# Side-chain changes in a minibinder against Enhancer of rudimentary homolog

The starting design was a 69-residue minibinder set against the strands of Enhancer of rudimentary homolog from Batrachochytrium dendrobatidis.

Target: MERQTRSWVEQGMKGTLKKDQHTILLLQAETTQRVWADFSTVEQAMEELISYFEHSLKEKAPNKLTLKYQIADFNRYIDTTPDIGCLVFDHETKSYVPHDKTWIKKQVFTMLRGIVVNK

Starting binder: RRFRDYPGPLRFPEEELSPEAIREVAEFLFERGWLYALLDFARSFPQWREAVPPERARAIEEVLEEARQ

Predicted structure:
Amino acid sequence: MERQTRSWVEQGMKGTLKKDQHTILLLQAETTQRVWADFSTVEQAMEELISYFEHSLKEKAPNKLTLKYQIADFNRYIDTTPDIGCLVFDHETKSYVPHDKTWIKKQVFTMLRGIVVNK
Amino acid sequence: RRFRDYPGPLRFPEEELSPEAIREVAEFLFERGWLYALLDFARSFPQWREAVPPERARAIEEVLEEARQ
Repeated sequence: MERQTRSWVEQGMKGTLKKDQHTILLLQAETTQRVWADFSTVEQAMEELISYFEHSLKEKAPNKLTLKYQIADFNRYIDTTPDIGCLVFDHETKSYVPHDKTWIKKQVFTMLRGIVVNK
Repeated sequence: RRFRDYPGPLRFPEEELSPEAIREVAEFLFERGWLYALLDFARSFPQWREAVPPERARAIEEVLEEARQ
């Protein structure tokens, strides 16, 4: 997955360091297996979560040459997981803010905007 | 950065977590059963033991000991 490309000029923003918001994803899918990963940004974490979901779709339809889905398919995946946690570091409070399924679905919706993915 | 189900290094922000933040993360991971992630966190922030109440710290240490095996 590609990292988000920054679009502003940091030289003109005194004291503004674009700090990554360290993000920890914790996922218990349909199995008892618990997986986790950490990322430099929320966007990277959401991209990897999307990839993980896409992998689960490919496993359920291994003979298909293309993968197509809508945001509703992703939302249903998140809603049916036994557990998912997302901890995002907040530089202002110097602490991790936990986020639930609703927040996660909103982040992914913003990134996908209902796009049909064909792979 | 692929999802994993075994211990491995996490890249937490060093030197900037308050004791309260350390306690919150440690307790969240412990209470929700994320034991390998908790082990990686504890290795990154060995001061976690001082940030967590003693009775809770003993419970966490017991599960961390088992996870290290």

The binder's N-terminal loop ran along target W36, with F3 reaching toward target Y52. Its first helix lay over target L26, L87 and Y96, and binder R32 and W34 met target D83.

All structures, gains and losses here are computational estimates, not measurements. Each design was compared with the template, meaning the best design up to that point.

## R32N

With R32N, predicted binding went down. In helix 1, R32 had made a salt bridge with target D83 and a backbone hydrogen bond to target R34. The variant had no reliable pose, plausibly because short, neutral asparagine cannot replace that charge pair.

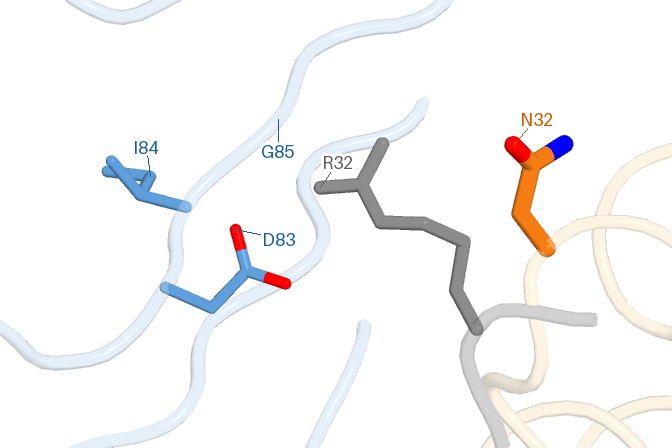
R32N near target D83, I84 and G85, with the old side chain gray, the new one orange and target residues blue. Here and below, any dashes link polar atoms that lie close in one sampled model; a bond that most other predictions lack is treated as absent in the text.

## W34K

In simulations of the complex, W34K was predicted to bind less favorably than the template. This loop tryptophan had covered target L26, L27, Q28, R34 and D83. Lysine lacks the broad ring, which may explain why no convincing placement emerged despite the nearby acid.

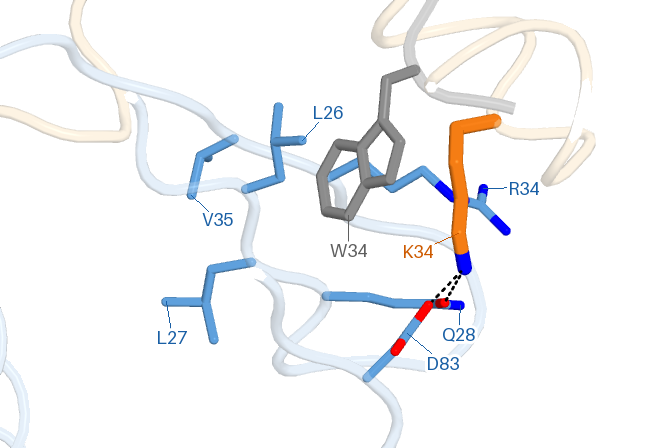
W34K beside target L26, Q28, R34 and D83.

## F3H/L10Q

The predicted affinity of F3H/L10Q came out behind. F3 had nestled among target L25, V35, W36, A37, E48 and Y52, while L10 lay against target W36 and D38. Both loop positions became more polar and the pose became uncertain, but either change could be responsible.

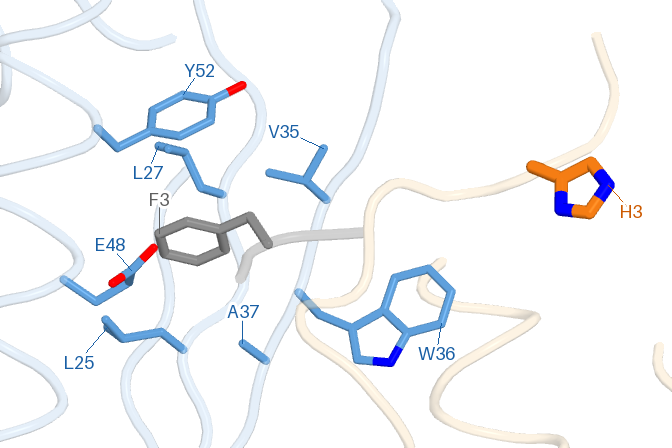
F3H laid onto the earlier pose, among target L25, V35, A37 and Y52.

## F28R

F28R lowered modelled binding. The helix 1 phenylalanine had rested on target L87, and the arginine variant could not be placed with confidence. A charged group was probably a poor partner for that greasy surface.

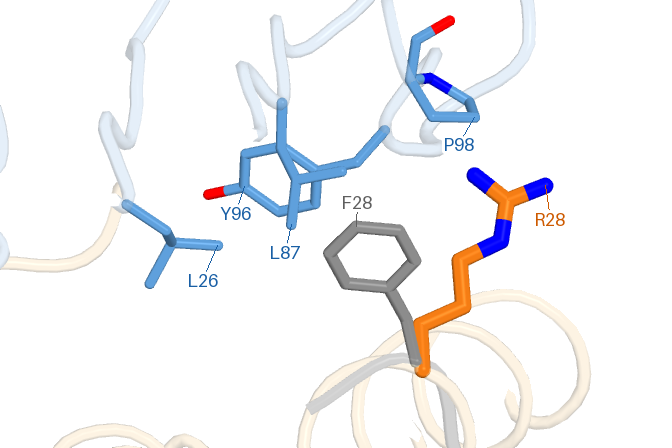
F28R laid onto the earlier pose, near target L26, L87, Y96 and P98.

## F3R/W34L

F3R/W34L was predicted to bind far less favorably than the template. It put a charge in the largely nonpolar site by target L25 and Y52 and shrank the side chain covering target L26. No dependable pose remained, and the two effects cannot be separated.

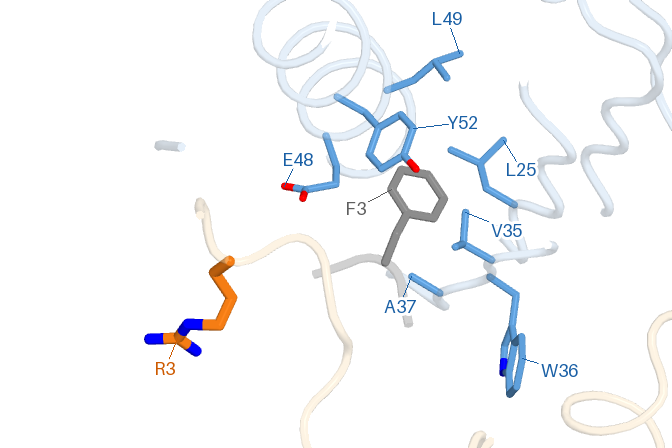
F3R laid onto the earlier pose, near target L25, V35, E48 and Y52.

## E15L/S18P

E15L/S18P came out ahead in computed affinity and became the template. Loop residue E15 had lacked a steady contact, whereas leucine packed on target H22. S18 had only grazed target K94, and proline settled against it.

Elsewhere, binder F12, P13 and A21 lost contact with target Y96, F89 and S95, respectively. Extra nonpolar packing or a stiffer loop may have outweighed that, though neither change was tested alone.

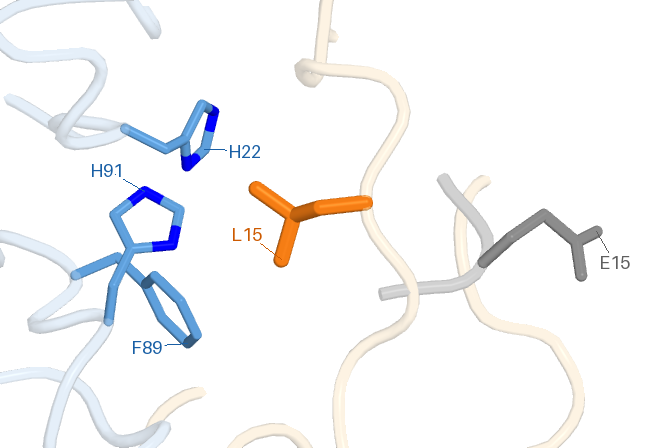
E15L near target H22, F89 and H91, with the old binder laid onto the new pose.

## P7D

Predicted binding fell with P7D. The loop proline had brushed target W36, and aspartate found no lasting partner. Binder Y6 and L10 gained packing on that tryptophan, but binder R4 and D40 lost their hydrogen bonds to it, a trade that may have been unfavorable in this template.

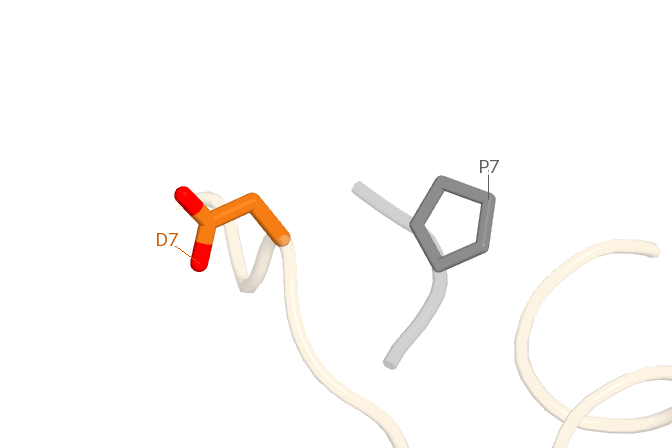
P7D, with the old binder laid onto the new pose and no target residue close enough to draw.

## L17A

In the modelled complex, L17A bound far more favorably, and it was carried forward. The loop leucine had packed on target F89 and Y96, while alanine merely skimmed target T93, K94 and S95.

The pose shifted. Binder F3 reached target L27, and Y6 gained packing and a backbone hydrogen bond with target R34, although F12 left target H22, and F28 and L29 left target L26. Removing bulk apparently let the binder settle differently, with benefits far from the change.

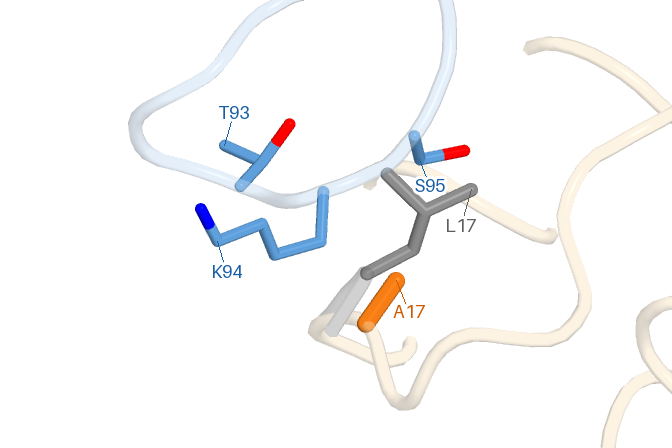
L17A near target T93, K94 and S95, with the old binder laid onto the new pose.

## R2Y/Y6H

The computed affinity of R2Y/Y6H trailed the template's. In the N-terminal loop, R2 had contacted target D38, F39 and E48, and tyrosine kept only a backbone hydrogen bond to E48. H6 lost the hold Y6 had on target R34 and W36. The pose moved and binder R4 also let go of target W36, suggesting a loosened loop.

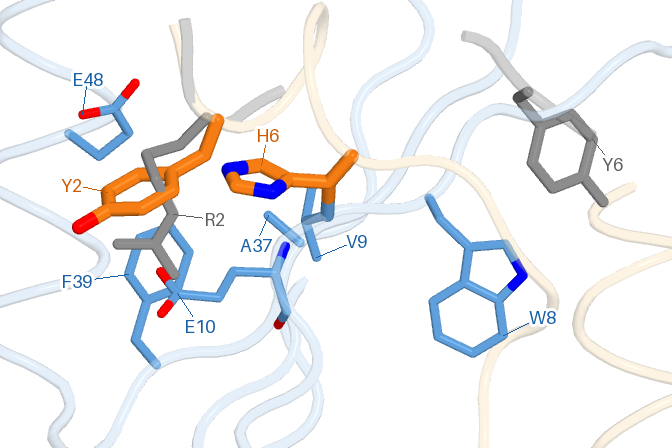
R2Y/Y6H with target A37, F39 and E48 among the residues drawn, and the old binder laid onto the new pose.

## F3A/D5L

With F3A/D5L, expected binding dropped. A3 retained only a faint touch on target Y52. L5, replacing a barely engaged aspartate, took over much of the vacated site, packing on target L25, V35, W36, A37 and Y52. The replacement seemed incomplete, since it missed target L27 and E48, and binder R2 lost target F39 and E48.

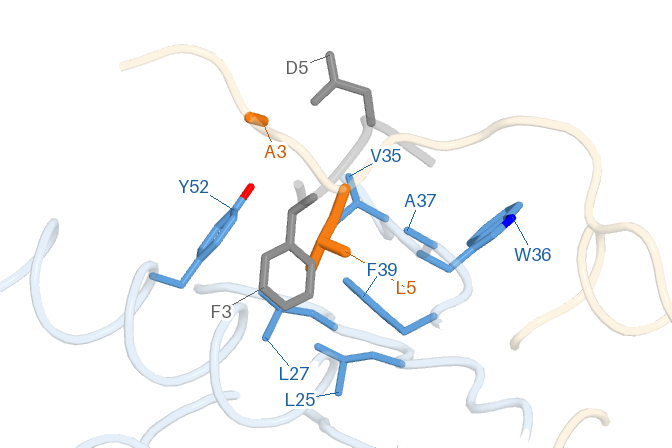
F3A/D5L near target L25, V35, W36 and Y52, with the old binder laid onto the new pose.

## Y6E/P7D

Y6E/P7D was predicted to bind more favorably and became the template. E6 gave up packing on target W36 but kept both packing and the backbone hydrogen bond with target R34, whose positive charge may suit glutamate. D7 made no steady contact.

Binder D5 and G8 gained backbone hydrogen bonds to target W36, while R2 and R32 lost hydrogen bonds to target E48 and I84. P7D alone had fared worse on an earlier template, so its effect may depend on context, or Y6E may have compensated.

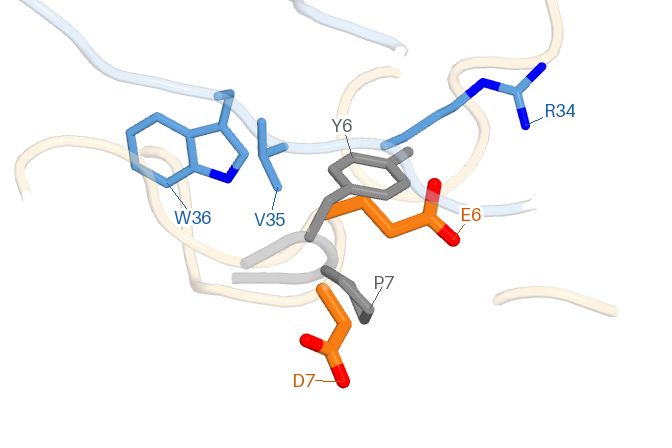
Y6E/P7D beside target R34, V35 and W36.

## L29K

L29K came out far behind in predicted affinity and gave no trustworthy pose. This helix 1 leucine had only lightly touched target L26 and L87, so lost contacts explain little. Lysine may have buried a charge or disturbed the binder's own packing.

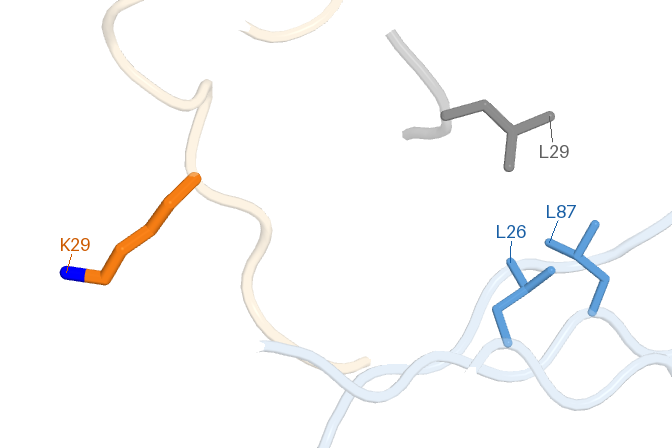
L29K laid onto the earlier pose, near target L26 and L87.

## W34M/F45D

Modelled binding dropped sharply with W34M/F45D. Methionine kept target L26 and R34 but lost the tryptophan's packing on target L27, Q28 and V35 and its hydrogen bond to target D83. Loop residue F45 had grazed target K94 and S95, and aspartate made no stable contact. The ring's loss fits the W34K result, but F45D may have contributed.

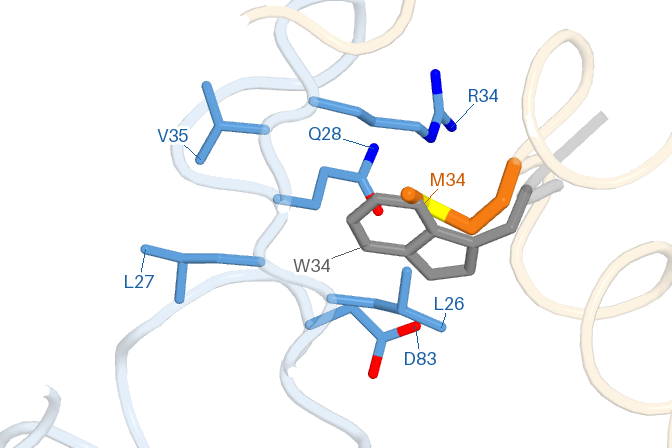
W34M among target L26, L27, Q28, R34, V35 and D83.

## P18Q/R32Y

In simulations, P18Q/R32Y was predicted to bind much less favorably, with no well-defined pose. P18 had packed on target T93, and R32 had paired with target D83. Tyrosine, like asparagine earlier, cannot form that salt bridge, though losing the rigid proline could also have mattered.

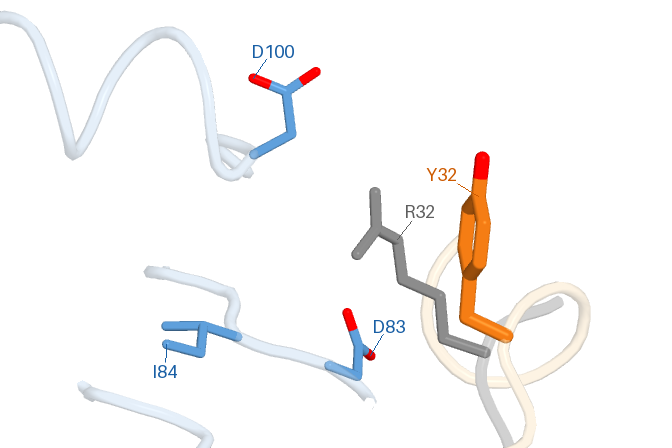
R32Y laid onto the earlier pose, near target D83, I84 and D100.

## F3I

The predicted affinity of F3I fell well behind. Isoleucine held target V35, A37 and Y52 but lost target L25, L27, W36 and E48, and binder D5 lost its backbone hydrogen bond to target W36. This single change suggests that the site needs the ring's size and shape as well as hydrophobicity.

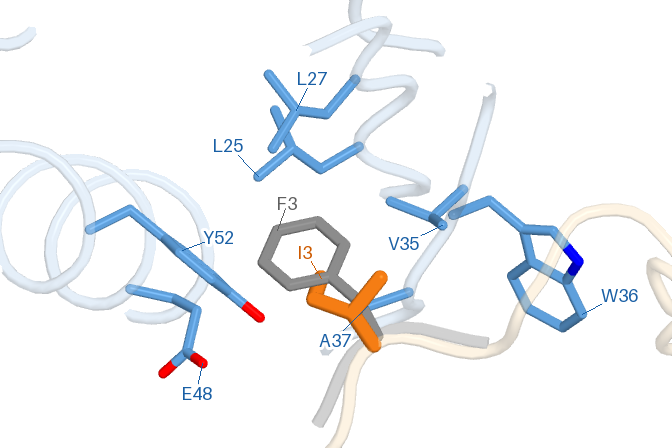
F3I among target L25, L27, V35, W36, A37, E48 and Y52.

## F12Y

With F12Y, computed binding went down. The loop phenylalanine had packed on target I24, L87 and Y96. Tyrosine lost L87, and binder P13 slipped off target F89. The added hydroxyl probably fitted poorly on this nonpolar patch.

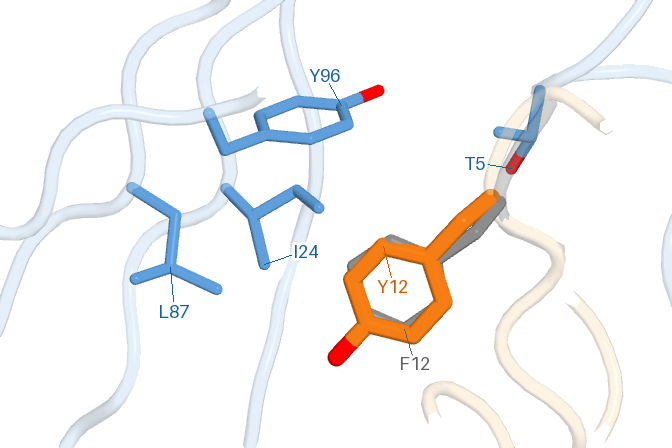
F12Y near target I24, L87 and Y96, with the old binder laid onto the new pose.

## What the predictions favor

The best design overall carried Y6E/P7D/E15L/L17A/S18P. It was predicted to bind far better than the start, with a confidently modelled interface.

Final binder: RRFRDEDGPLRFPELEAPPEAIREVAEFLFERGWLYALLDFARSFPQWREAVPPERARAIEEVLEEARQ

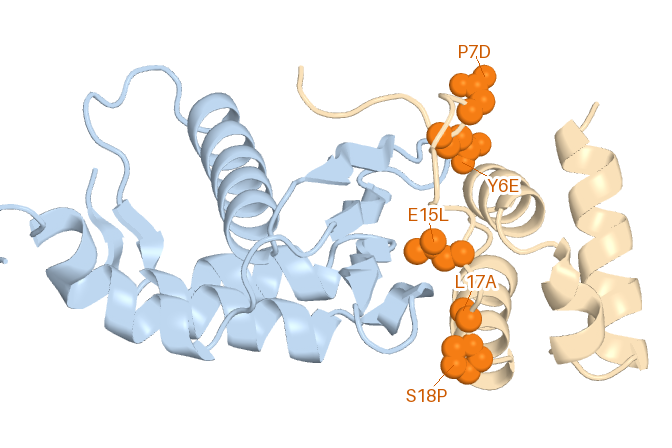
The final complex, with the target pale blue, the binder pale orange and side chains that differ from the start as orange spheres.

The predictions favor phenylalanine at binder position 3, filling the site around target L25, V35 and Y52, and tryptophan at 34, covering target L26 through Q28 and hydrogen bonding to target D83. Arginine at 32 supplies that acid's salt bridge. Binder F12 and F28 suit the nonpolar surface around target L87, with leucine preferred to lysine at 29.

In the loops, the models favor backbone hydrogen bonds to target R34 and W36, and a small side chain at binder 17. The E6/D7 and L15/P18 combinations are supported only as pairs. The things to avoid are smaller or nonaromatic replacements at binder 3 and 34, loss of the positive charge at 32, a hydroxyl at 12, and positive charges at 28 or 29.